Scientist: This site on a bacterial YdhG-like domain-containing protein mixes aromatic rings with lysines and arginines. How can a nanobody cover the rings while satisfying the charges?

Target: MTAAATPSASGSSASTASSTPPDIDAYIAGRPAEVRELLQQLRERIHAAVPDAGETIKYGMPTFELPNGYRMYFAAWAKHVGIYPVPRGGDDVEAALAEYRHAKDTVRFPLREPIPWELVDRIALLLAARRKS

Starting nanobody: QVQLQESGGGLVQAGGSLRLSCAASGTISDFIWAGWYRQAPGKERELVAGIFFGYETNYADSVKSRFTISRDNAKNTVYLQMNSLKPEDTAVYYCAADLYGTPATDYWGQGTQVTVSS

Colleague: We have predictions to go on, with structures and outcomes alike computed rather than measured. Mutated residues are the binder's and their partners the target's, numbered sequentially along each chain. Each candidate builds on the reference, the best design so far.

Scientist: Gly54's backbone hydrogen-bonds to Arg108, while Asp106 salt-bridges Lys58 and Arg71 and hydrogen-bonds to Tyr59. Are Gly54Gln and Asp106Trp bad news for binding?

Colleague: Yes, predicted binding suffers greatly. No reliable binding arrangement emerges, so contacts cannot explain why.

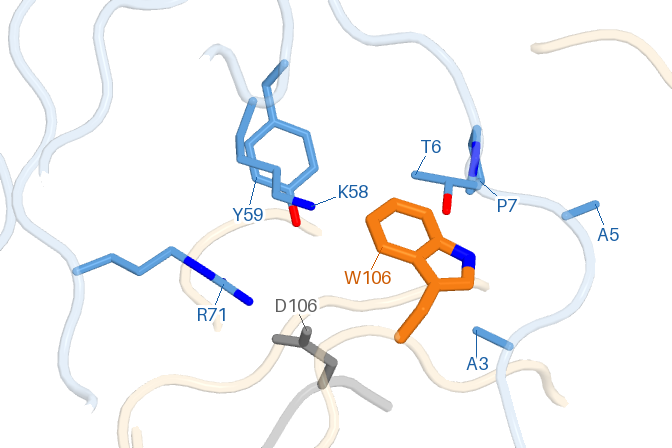
Asp106Trp near target Lys58, Tyr59 and Arg71, with the old side chain gray, the new orange and target residues blue. Each close-up shows one of several predicted models, with close polar atoms joined by dashes; the text goes by what most predictions agree on, which may be fewer bonds.

Scientist: Glu56 contacts Trp77, hydrogen-bonds to His80 and Tyr84 and salt-bridges Arg108; Thr57 grazes Trp77. Would Glu56Asp with Thr57Ile mature affinity?

Colleague: Yes, modelled affinity improves, making this the reference. Asp56 keeps those partners and adds a hydrogen bond to Trp77, while Ile57 stays peripheral. The shorter acid may fit better, though neither mutation is tested alone.

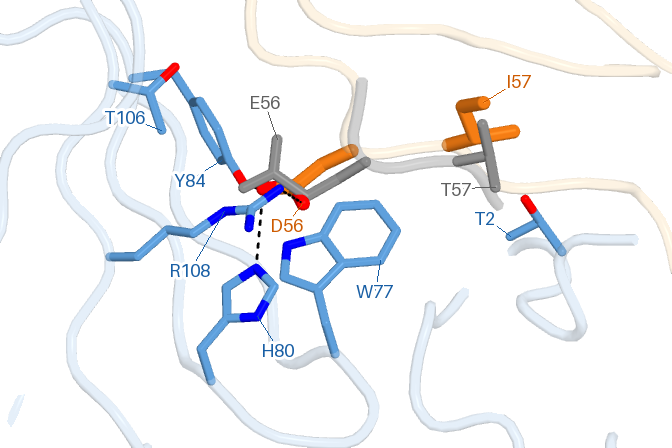
Glu56Asp and Thr57Ile near target Trp77, His80, Tyr84 and Arg108.

Scientist: Ile32 rests against Tyr73 and Pro85, and Trp33 against Tyr59. Might Ile32Leu with Trp33Tyr bind more poorly?

Colleague: Yes, poorer binding is expected. Both keep their partners and Tyr33 adds Met61, but binder Tyr100 leaves target Pro85. The contacts offer no clear explanation.

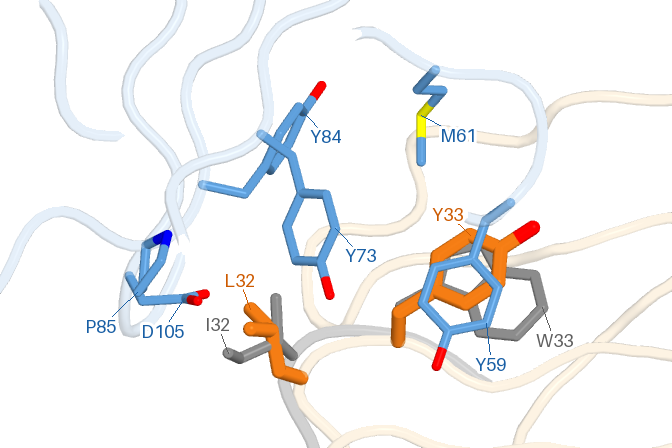
Ile32Leu and Trp33Tyr near target Tyr59, Met61, Tyr73 and Pro85.

Scientist: Pro103 lies against Tyr70, and Asp106 holds Lys58, Tyr59 and Arg71. Are Pro103Ala and Asp106Gly likely to be harmful?

Colleague: Yes, they are predicted to be very harmful, leaving no dependable model of the complex. Besides removing polar contacts, they may make the CDR3 loop too flexible.

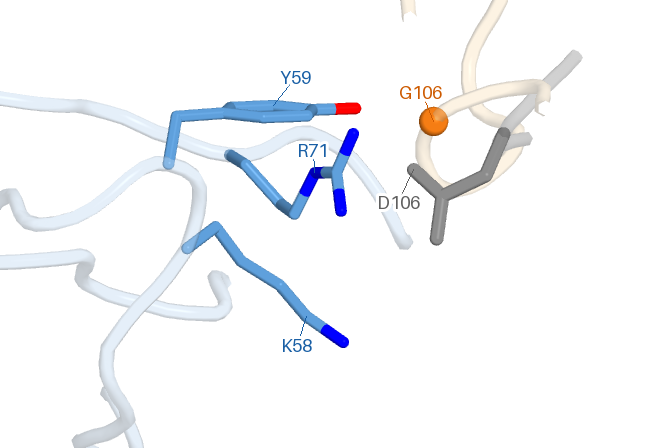
Asp106Gly near target Lys58, Tyr59 and Arg71.

Scientist: Thr102 brushes Tyr70, and Asp106 has those same three partners. Do Thr102Tyr and Asp106Tyr strengthen or weaken binding?

Colleague: They are predicted to weaken it sharply. Tyr102 meets Gly69, Tyr70 and Lys132, while Tyr106 merely leans on Tyr59. Extra packing apparently cannot replace the polar contacts.

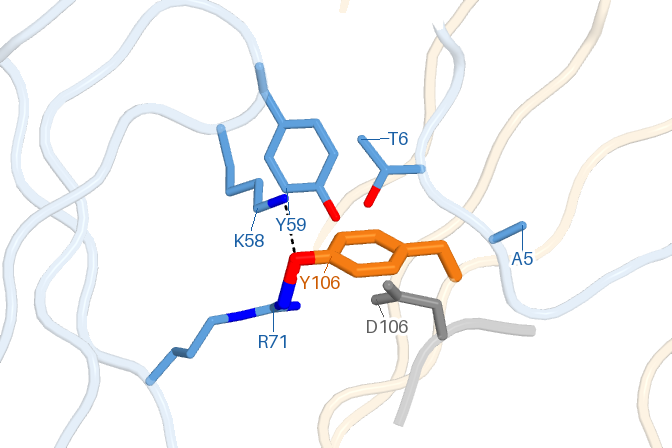
Asp106Tyr near target Lys58, Tyr59 and Arg71.

Scientist: Phe52 contacts Met61, Tyr73, Trp77 and Tyr84; Phe53 contacts Ala103 and Lys104. Tyr55 grazes Arg108, and Asp98 touches Tyr59 and hydrogen-bonds to Tyr73. Would Phe52Val, Phe53Gly, Tyr55Asp and Asp98Glu loosen the grip?

Colleague: No, the computed grip tightens, and all four carry forward. Val52 keeps every partner except Tyr73, Gly53's backbone hydrogen-bonds to Thr106, and Asp55 to His102. New salt bridges, Asp55 to Arg108 and Glu98 to Arg71, plausibly help by matching the site's positive charge.

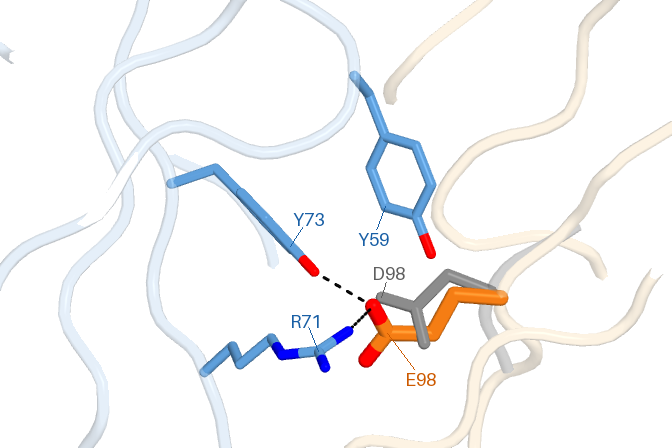
Asp98Glu near target Tyr59, Arg71 and Tyr73.

Scientist: Ile32 contacts Tyr73 and Pro85, Asn58 contacts Trp77, and Gly101 skims Arg130. Would Ile32Leu, Asn58Ala and Gly101Ser count as affinity-maturing?

Colleague: Yes, predicted affinity rises, and this becomes the reference. Leu32 and Ala58 keep the same partners, and Ser101 has no lasting contact. The binder shifts, but the contacts leave the gain unexplained.

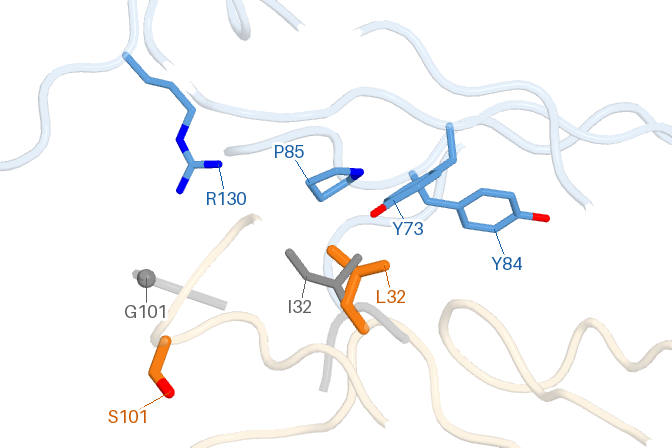
Ile32Leu and Gly101Ser near target Tyr73, Pro85 and Arg130.

Scientist: Gly54 brushes Ala103 and Thr106. Glu98 hydrogen-bonds to Tyr59 and Tyr73 and pairs with Arg71, which binder Ala104 also touches. Are Gly54Gln, Glu98Phe and Ala104Asp bad news?

Colleague: Yes, modelled binding suffers. Gln54 remains marginal and Asp104 gains a salt bridge to Lys132, but Phe98 only packs against the tyrosines. Losing Glu98's polar bonds probably outweighs the gain.

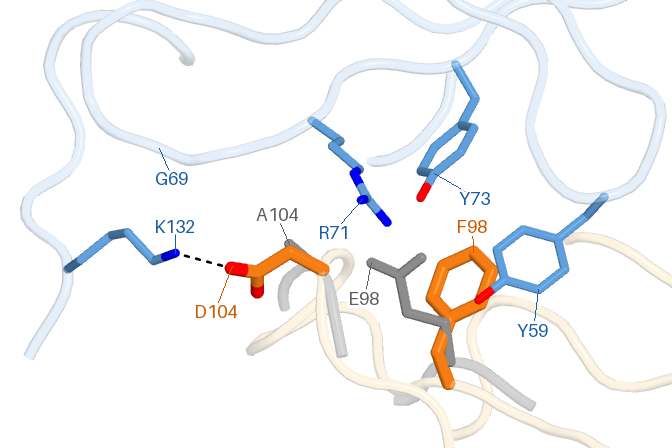
Glu98Phe and Ala104Asp near target Tyr59, Arg71, Tyr73 and Lys132.

Scientist: The binder's own Tyr59 has no stable partner. Tyr100 contacts Pro85, Lys104 and Asp105, hydrogen-bonding to Lys104's backbone; Asp106 holds its usual three. Might Tyr59Phe, Tyr100Phe and Asp106Ser bind more poorly?

Colleague: No, similar binding is expected, and the reference stays. Phe59 remains uninvolved, Phe100 keeps the packing, and Ser106 still hydrogen-bonds to target Tyr59. That bond may matter more than Asp106's salt bridges.

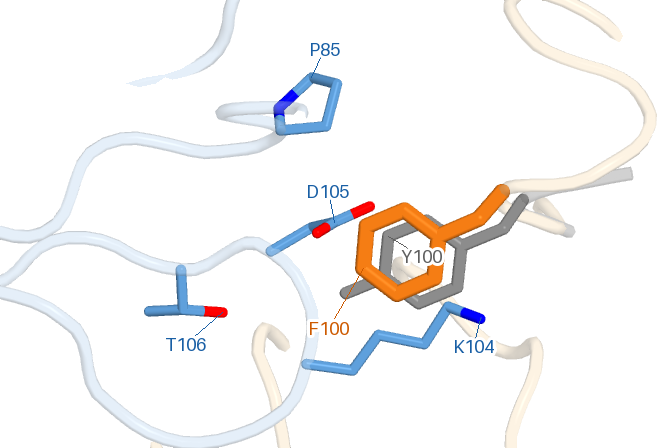
Tyr100Phe near target Pro85, Lys104 and Asp105.

Scientist: Leu32 contacts Tyr73 and Pro85, Gly54 skims Ala103 and Thr106, Ala104 touches Arg71, and Asp106 holds Lys58, Tyr59 and Arg71. Are Leu32Ile, Gly54Ser, Ala104Leu and Asp106Tyr likely harmful?

Colleague: Yes, harm is predicted. Ile32 and Ser54 change little, and Leu104 adds Gly69 and Tyr70. Tyr106 hydrogen-bonds to Arg71 but not Tyr59, and binder Glu98 loses its salt bridge, suggesting a disrupted polar network.

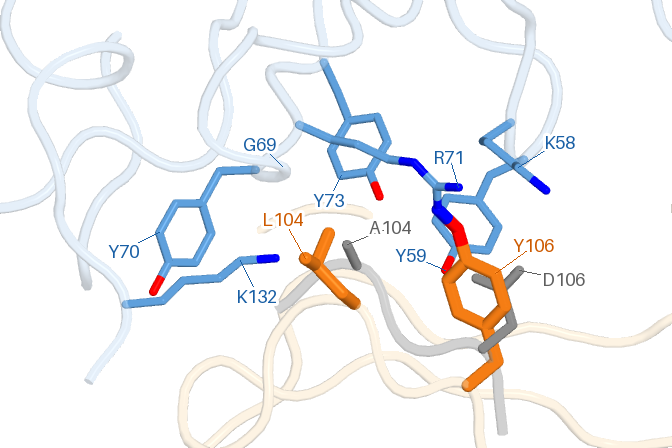
Asp106Tyr and Ala104Leu near target Lys58, Tyr59, Tyr70 and Arg71.

Scientist: Asp30 grazes Lys104, Ala58 contacts Trp77, and Tyr100 covers Pro85, Lys104 and Asp105. Would Asp30Tyr, Ala58Val and Tyr100Glu cost grip?

Colleague: Yes, the modelled grip loosens. Tyr30 settles against Lys104, Val58 hardly reaches Trp77, and Glu100 switches to a salt bridge with Arg130. Losing the ring's packing at 100 may contribute.

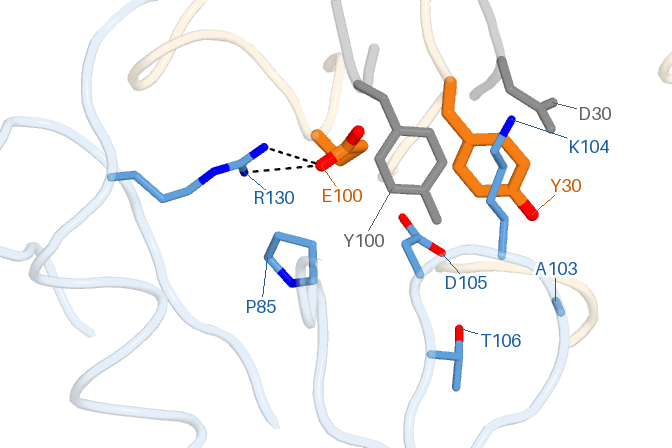
Tyr100Glu and Asp30Tyr near target Pro85, Lys104 and Arg130.

Scientist: Asp56 engages Trp77, His80, Tyr84 and Arg108, Tyr100 covers the Pro85 patch, and Thr105 lacks a steady partner. Do Asp56Tyr, Tyr100Asn and Thr105Val strengthen or weaken binding?

Colleague: They are predicted to weaken it. Tyr56 retains only packing against Trp77 and Tyr84, Asn100 just brushes its patch, and Val105 stays uninvolved. Either the lost acid or the lost ring could be responsible.

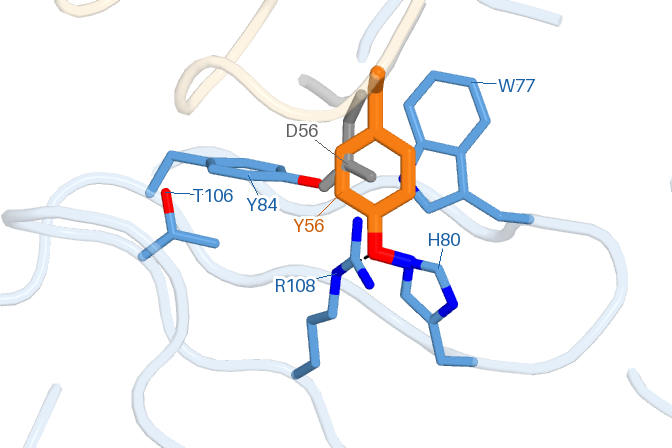
Asp56Tyr near target Trp77, His80, Tyr84 and Arg108.

Scientist: Leu32 contacts Tyr73 and Pro85, Gly53 skims Tyr84 and Thr106, and binder Tyr59 is unengaged. Would Leu32Phe, Gly53Asn and Tyr59Asn loosen the grip?

Colleague: Yes, the computed grip slackens. Phe32 adds Tyr84, while both asparagines make only glancing contact. Binder Val52, Asp55 and Asp56 each lose an interaction, so added bulk may displace CDR2.

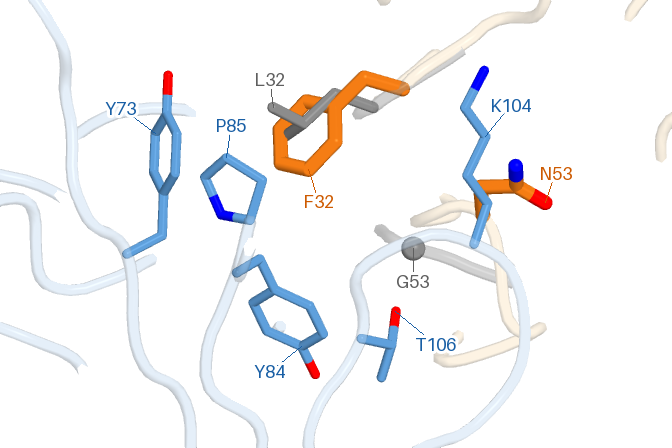
Leu32Phe and Gly53Asn near target Tyr73, Tyr84, Pro85 and Thr106.

Scientist: Leu32 sits on Tyr73 and Pro85, Gly54 beside Ala103 and Thr106, and Asp106 among Lys58, Tyr59 and Arg71. Are Leu32Glu, Gly54Lys and Asp106Phe bad news?

Colleague: Yes, predicted binding suffers severely. All three new residues scarcely reach the target. Charge probably suits the nonpolar contact at 32 poorly, and phenylalanine's ring cannot replace Asp106's hydrogen bond.

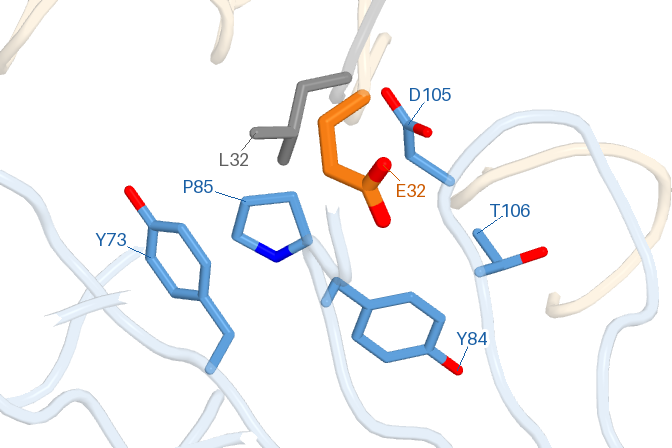
Leu32Glu near target Tyr73, Pro85, Asp105 and Thr106.

Scientist: Gly53 skims Tyr84 and Thr106, Asp56 bonds to His80, Tyr84 and Arg108, and Tyr100 covers the Pro85 patch. Would Gly53Leu, Asp56Lys and Tyr100Trp mature affinity?

Colleague: No, they greatly erode modelled affinity. Leu53 and Trp100 both contact Pro85 and Asp105, but Lys56 only grazes Trp77. Reversing the charge near target Arg108 is a likely cause.

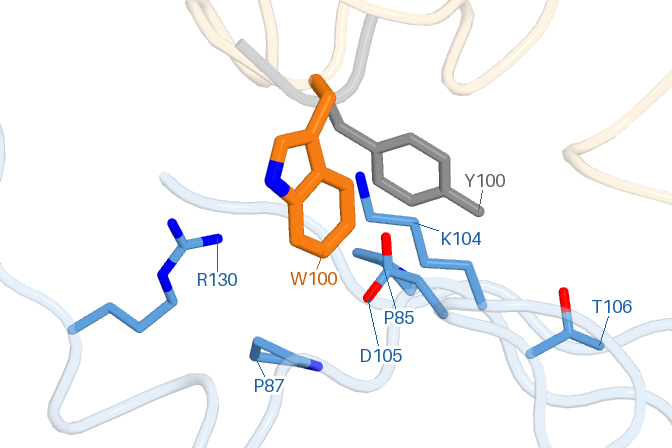
Tyr100Trp near target Pro85, Pro87 and Asp105.

Scientist: Asp56 has that same polar network, and binder Tyr59 no lasting contact. Might Asp56Leu with Tyr59Asn bind more poorly?

Colleague: Yes, poorer binding is expected. Leu56 just brushes Trp77, Asn59 stays unengaged, and binder Asp55 loses its hydrogen bond to His102. This again suggests that position 56 needs its acid.

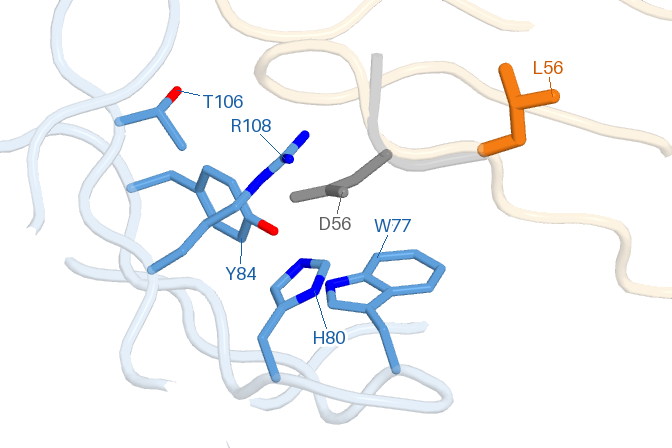
Asp56Leu near target Trp77, His80, Tyr84 and Arg108.

Scientist: Which design comes out best?

Colleague: The one carrying Ile32Leu, Phe52Val, Phe53Gly, Tyr55Asp, Glu56Asp, Thr57Ile, Asn58Ala, Asp98Glu and Gly101Ser. It has a confidently modelled interface and far better predicted binding than the start.

Final nanobody: QVQLQESGGGLVQAGGSLRLSCAASGTISDFLWAGWYRQAPGKERELVAGIVGGDDIAYADSVKSRFTISRDNAKNTVYLQMNSLKPEDTAVYYCAAELYSTPATDYWGQGTQVTVSS

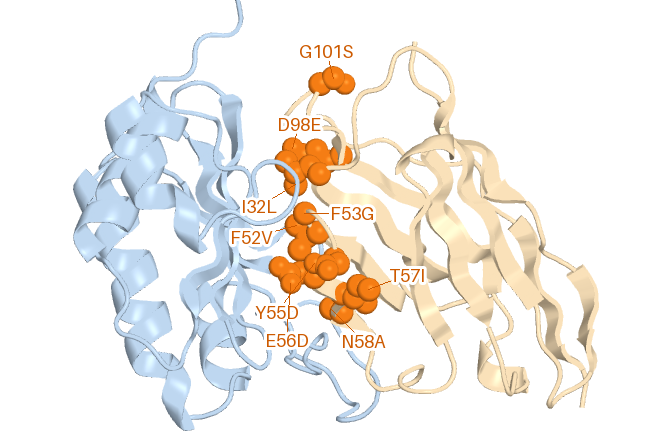
The final complex, target pale blue and binder pale orange, with side chains that differ from the start as orange spheres.

Scientist: So what does this target want from a binder?

Colleague: The predictions favor acids at binder positions 55 and 56, facing target Arg108, and at 98, facing Arg71. Position 106 appears to need a small hydrogen-bonding partner for target Tyr59, such as aspartate or serine.

For packing, they favor aliphatic residues at 32 and 52 against the target's rings, alanine at 58 beside Trp77, and tyrosine or phenylalanine at 100 over Pro85, with binder Trp33 and Leu47 against target Tyr59.

They disfavor removing the acid at 56 or 98, aromatics or glycine at 106, and charge at 32 or 100. Because the mutations come in groups, each preference remains an inference.